Scientist: The target is a DUF4412 domain-containing protein from Bacteroidales, possibly just one domain of it.

Target sequence: MKKLFLILMVLLSASGLYAVEKTDTLRFVYKLHGQTRKFRYVFEPQSDGGVTLHWGIERNLKWWSGTYAMSSTAMDSGDSLSLLMPEDGNHIKLEDNETFALISRNAYRNLKDSGVFRYDGVEYELLDKDSRCALGALLHARDEEGAEIWILDNAFCPLIWQMTGNPLEIDWKAEVF

Starting binder: MTKKERIAKSMKWKIQFQYQDFKDEMEKAGGSDSEVTKEIHKEFQDALDSLRKLFRRNLPNNDEIFEAIVDEVVNS

The two are predicted to dock like this:
């Protein structure tokens, strides 16, 4: 209840013309190649249009933490996923073409408006399917080779909720805990 | 990005997760004797062997790409 309420307040604040507040702590269990990892994400919008991700990962029964700064260029028009592995205490600015855990605003708008977006050189086409998660509606898309991706339908936080069917069978799936 | 490049990027991510697990186990072992650390190294090599087979199945005759990724991850 309190967690969901804070997320809604951030979304309402983002419609204003003043400072956008941090998201509430988004908590995930990721299932990757038979392993599970607990993650915590807080997305902090910057006044210049960038976003600082405050990440946490549970390793060795302890919470490790750090930040990835996504520039305004990356958030506006980024076209590649950063796969930079979190290391405790790291505060890293990502490349201007890279986002982490999110797709860029341009990619999200393209997906919503045209039914297609391009990321990592892959063109995804929106499927006519109703998909949802604990945080809301998902935009479900697929490429020509059968790789699928689910994007949280939220203009301020278009999270990559799930990916499946890539050639190496890396299944990425978030679940709220 | 080409199909080969996508497979390499995805494999790099899998190898990074295995290497992170290896580093976690080595840290948890913290000064343990050589038998414990030897077993941790073996588990990592076994995980890499499994990924190597998966990579080879998806990109036959490209073993040098896999090994370059391992070197990059371990030495970065």
């Amino acid at each position: 209840m309190k967690k969901l309420f804070l997320i809604l307040m951030v979304l309402l604040s983002a419609s204003g013309l003043y400072a956008v507040e941090k998201t509430d702590t988004l908590r995930f269990v990721y299932k990757l190649h038979g392993q599970t990892r607990k993650f915590r994400y807080v997305f902090e919008p910057q006044s210049d249009g960038g976003v600082t991700l405050h990440w946490g990962i549970e390793r060795n029964l302890k919470w490790w933490s750090g930040t990835y700064a996504m520039s305004s260029t990356a958030m506006d028009s980024g076209d590649s996923l950063s796969l930079l592995m979190p290391e405790d205490g790291n505060h890293i600015k990502l490349e201007d073409n890279e986002t982490f855990a999110l797709i860029s605003r341009n990619a999200y708008r393209n997906l919503k408006d045209s039914g297609v977006f391009r990321y990592d050189g892959v063109e995804y086409e929106l499927l006519d399917k109703d998909s949802r998660c604990a945080l809301g509606a998902l935009l479900h898309a697929r490429d020509e080779e059968g790789a699928e991706i689910w994007i949280l339908d939220n203009a301020f936080c278009p999270l990559i909720w799930q990916m499946t069917g890539n050639p190496l069978e890396i299944d990425w799936k978030a679940e709220v805990f | 990005m080409t199909k080969k490049e996508r497979i390499a990027k995805s494999m790099k991510w899998k190898i990074q997760f295995q290497y992170q697990d290896f580093k976690d186990e080595m840290e948890k072992a913290g000064g343990s004797d050589s038998e414990v650390t030897k077993e941790i190294h073996k588990e990592f090599q076994d995980a890499l062997d499994s990924l190597r087979k998966l990579f080879r199945r998806n990109l036959p005759n490209n073993d040098e790409i896999f090994e370059a990724i391992v070197d990059e991850v371990v030495n970065s």

All structures and binding changes here are computed, not measured.

Is the binder predicted to be worse after F to W at position 17 and E to A at position 43?

Colleague: No, it is predicted to bind better, and becomes the parent sequence. The starting binder has no reliable placement, but now W17, on its first helix, lies against target L32, R37, F39, I57 and M85. The larger ring plausibly suits this mostly hydrophobic patch. A43, on the second helix, makes no lasting contact, though the two mutations' effects can't be separated.

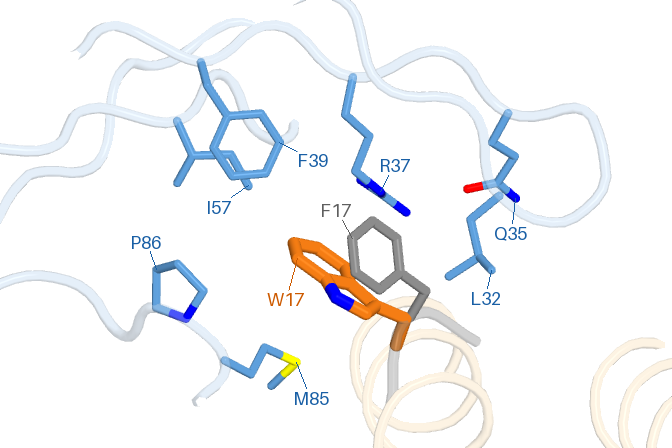
F to W at position 17 near target L32, R37, F39, I57 and M85, with the old side chain gray, the new one orange and target residues blue. The close-ups each come from a single predicted structure, whose polar contacts are dashed; some don't hold up in repeat predictions, and the text doesn't count them.

Scientist: True or false: L to M at position 54 leaves predicted binding about equal?

Colleague: True, so the parent sequence stays. Either hydrophobic side chain reaches target L168 from the second helix. Elsewhere, the binder gains hydrogen bonds to the backbone of target L168 and E169 but loses contacts with P167 and E169.

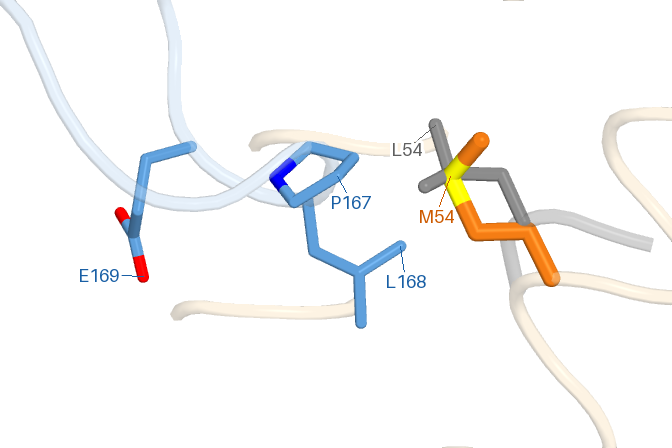
L to M at position 54 beside target P167, L168 and E169.

Scientist: Are K to M at position 9 and D to Y at position 24 likely to strengthen binding?

Colleague: No, predicted binding is far weaker, and the variant has no dependable placement. Binder K9 forms a salt bridge with target D120 and a hydrogen bond to L81's backbone, while binder D24 pairs with target R59. Removing both charges probably costs these anchors.

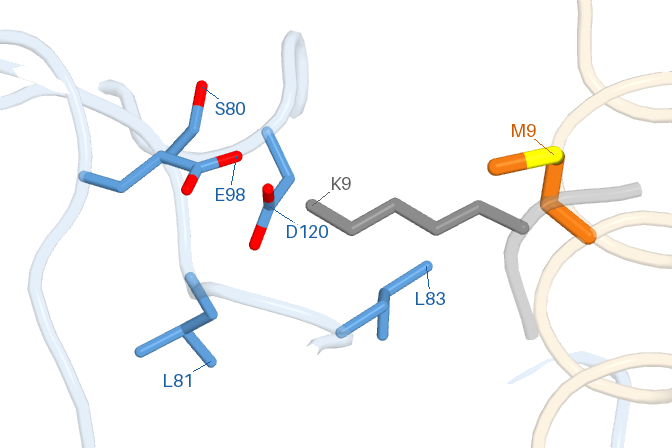
K to M at position 9 near target L81, L83 and D120.

Scientist: Does K to M at position 14 make a worse binder?

Colleague: Yes, in the prediction, and its position becomes uncertain. Binder K14 rests against target L168 and hydrogen bonds to its backbone. Methionine is similarly long but cannot donate that bond, which may explain the loss.

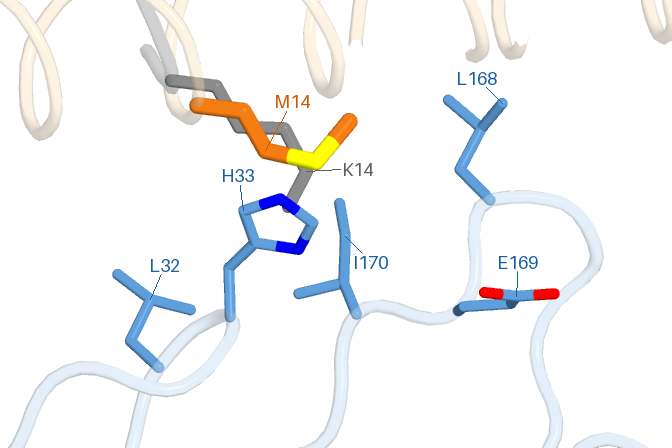
K to M at position 14 near target H33, L168 and E169.

Scientist: Suppose I claim that K to Y at position 3 with Q to F at position 20 binds about as well as the parent sequence.

Colleague: False; it is predicted to bind worse, with no settled placement. Binder K3 only grazes target E145, whereas Q20 lies against target R59 and M85. A rigid ring might fit poorly there, but either mutation could be responsible.

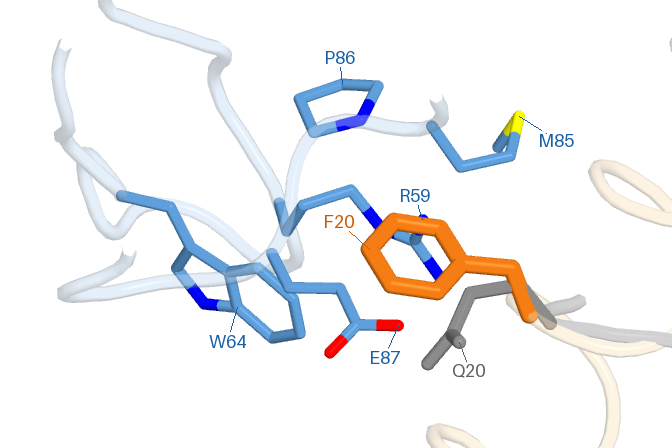
Q to F at position 20 near target R59, W64 and M85.

Scientist: Should M to Q at position 1 and K to I at position 28 strengthen binding?

Colleague: No, they probably weaken it. The binder's first residue touches target D120 either way. Binder K28 rests on target N60, which the shorter, branched isoleucine hardly reaches, so lost reach may contribute.

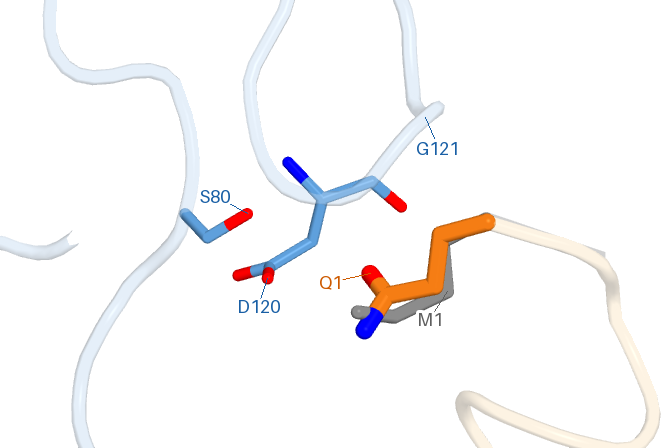
M to Q at position 1 near target S80, D120 and G121.

Scientist: Is the binder worse after W to A at position 13?

Colleague: No, predicted binding is about the same, and the parent sequence stays. Binder W13 touches target L83 and I170; alanine keeps only L83. Binder W17 gains target P86, while the second helix loses contacts with P167 and E169. The contacts don't explain why losing so large a ring is tolerated.

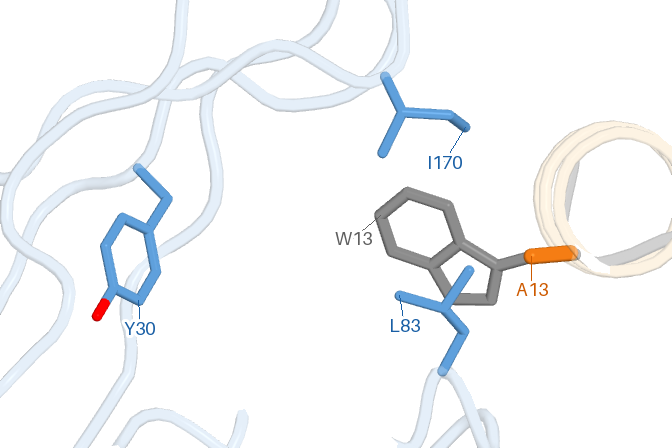
W to A at position 13 near target Y30, L83 and I170.

Scientist: True or false: K to Y at position 14 with L to V at position 54 roughly matches the parent sequence?

Colleague: False; the variant is predicted to bind worse and can't be placed reliably. Both original residues touch target L168. Tyrosine may not reproduce lysine's backbone hydrogen bond, and valine may be too short.

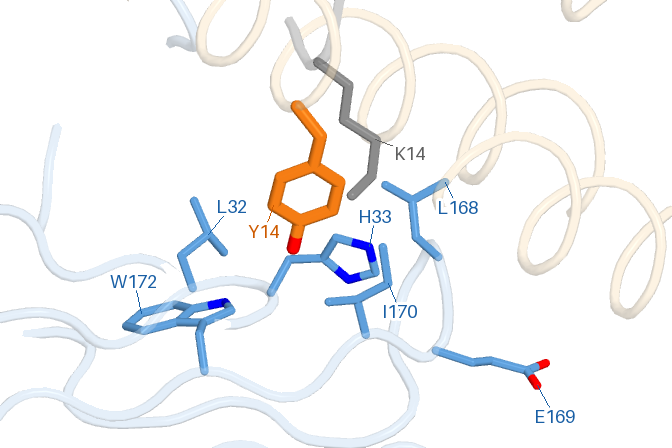
K to Y at position 14 near target H33, L168 and I170.

Scientist: Are Q to H at position 20 and D to N at position 24 likely to help?

Colleague: No, binding is expected to weaken, and the placement becomes doubtful. Both binder positions contact target R59. Asparagine keeps aspartate's shape but lacks the charge for that salt bridge, a plausible cost, though histidine could also disturb the fit against target M85.

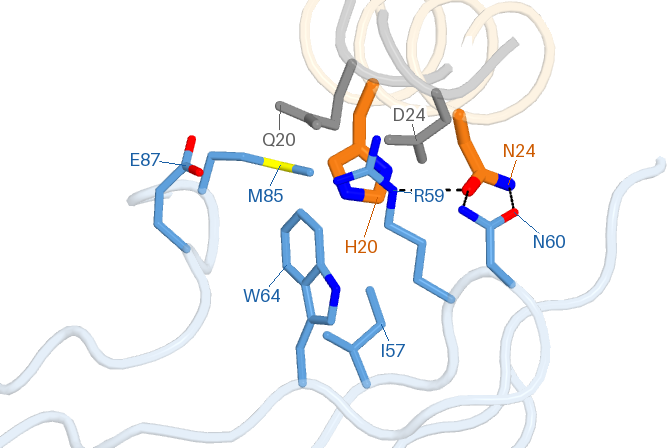
Q to H at position 20 and D to N at position 24 near target R59, N60 and M85.

Scientist: Do K to N at position 14 and D to T at position 21 make a worse binder?

Colleague: Yes, according to the prediction. Binder N14 touches target I170 but loses lysine's contacts with L168. Binder T21 hydrogen bonds to target Q35 and R37, giving up aspartate's salt bridge with R37. A new salt bridge between binder R6 and target E145 apparently doesn't compensate.

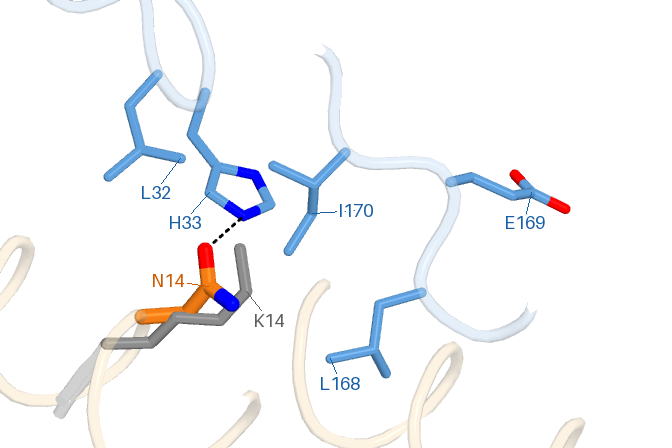
K to N at position 14 near target L168, E169 and I170.

Scientist: My next claim is that S to Q at position 10 makes little difference.

Colleague: False; this variant is predicted to bind better and becomes the parent sequence. Serine touches only target L168, while glutamine spans L83 and L168. Its extra length probably fills space between those leucines, outweighing binder N58's lost contact with L168.

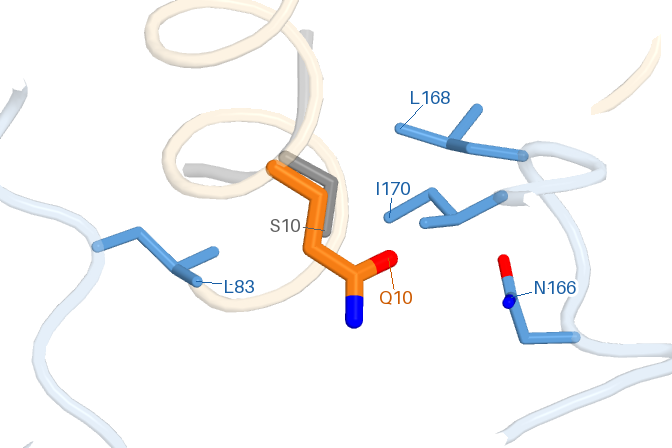
S to Q at position 10 near target L83, L168 and I170.

Scientist: Would Q to Y at position 10 with K to S at position 14 strengthen binding?

Colleague: No, the pair is probably neutral, so it isn't kept. Binder Y10 retains both leucine contacts, adds target I170 and hydrogen bonds to D120. Binder S14 hydrogen bonds to target H33 but loses L168. Gains at one position may offset losses at the other.

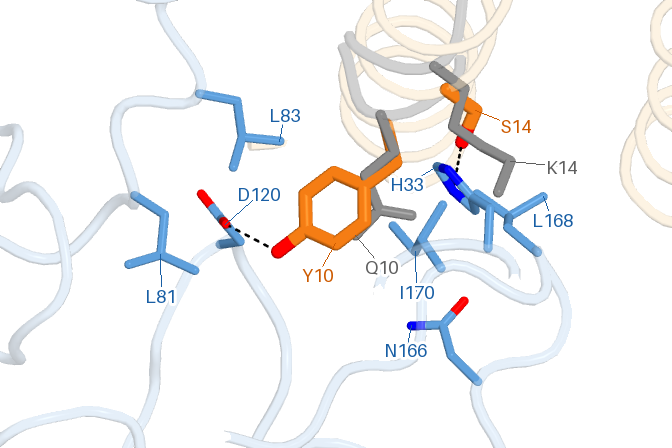
Q to Y at position 10 and K to S at position 14 near target H33, L83, D120 and L168.

Scientist: Is the binder worse after W to E at position 13 and N to A at position 58?

Colleague: Yes, far worse in the prediction, with no trustworthy placement. Binder W13 now sits against target L32, L83, I170 and W172. Since alanine is tolerated there in an earlier parent sequence, a charge among hydrophobic residues may matter more than lost bulk. However, A58 also gives up asparagine's hydrogen bond to the backbone of target P167.

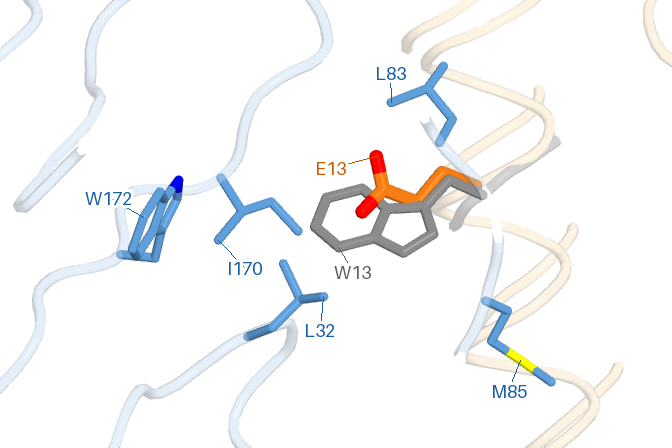
W to E at position 13 near target L32, L83, I170 and W172.

Scientist: True or false: R to K at position 6 binds about equally?

Colleague: False; predicted binding is worse. Binder R6 touches target D120 and V122 and hydrogen bonds to D120's backbone. Lysine keeps only V122, and binder Q10 loses target L83. Arginine's reach and broad hydrogen-bonding tip seem to matter beyond its charge.

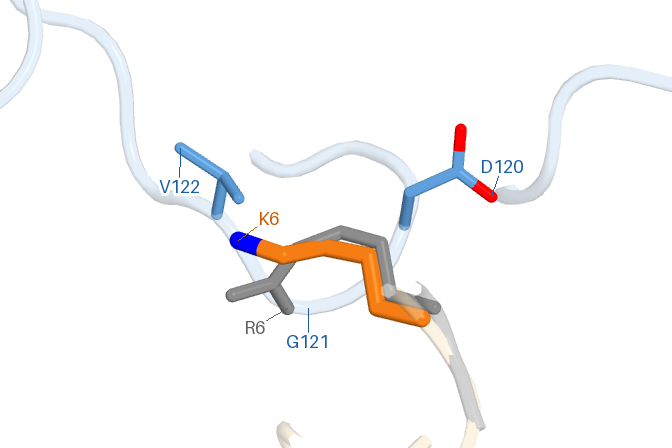
R to K at position 6 beside target D120, G121 and V122.

Scientist: Are I to F at position 7 and A to R at position 47 likely to strengthen binding?

Colleague: Yes, likely, and both are kept. Like isoleucine, binder F7 meets target P167 and L168, perhaps covering them better with its flat ring. Binder position 47 makes no lasting contact before or after. Binder K14 gains target E169's backbone and I170, while Q10 loses L168 and R57 loses its salt bridge with E169. Neither mutation can take sole credit.

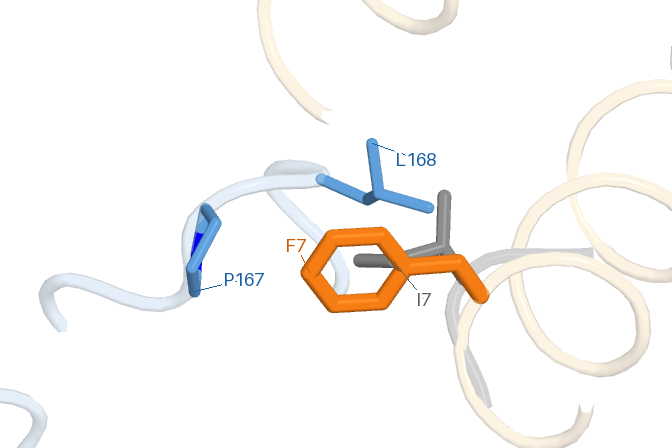
I to F at position 7 beside target P167 and L168.

Scientist: Which design is best overall, and what does this target want?

Colleague: That last variant, with F7, Q10, W17, A43 and R47, is predicted to bind far better than the start, with a confidently modelled interface.

Best binder: MTKKERFAKQMKWKIQWQYQDFKDEMEKAGGSDSEVTKEIHKAFQDRLDSLRKLFRRNLPNNDEIFEAIVDEVVNS

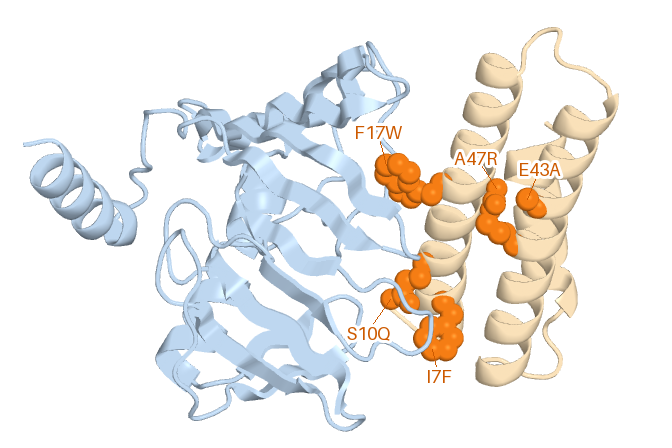
The final complex, with the target pale blue, the binder pale orange and side chains that differ from the start as orange spheres.

Colleague: The predictions favor a first helix with a hydrophobic center: W17 against target F39, I57 and M85, and W13 near L32, L83 and I170, though alanine seems tolerable at 13. Binder position 10 prefers glutamine's reach to serine's. Target P167 and L168 take hydrophobic contacts from binder F7, M11 and L54, and backbone hydrogen bonds from N58 and K14.

Around that center, the predictions favor keeping binder R6 and K9 at target D120, and binder D21 and D24 at target R37 and R59. Avoid lysine at 6 and methionine at 14. On the weaker evidence of paired mutations, also avoid rings at 20, a negative charge at 13, and removing the charges at 9, 21 or 24.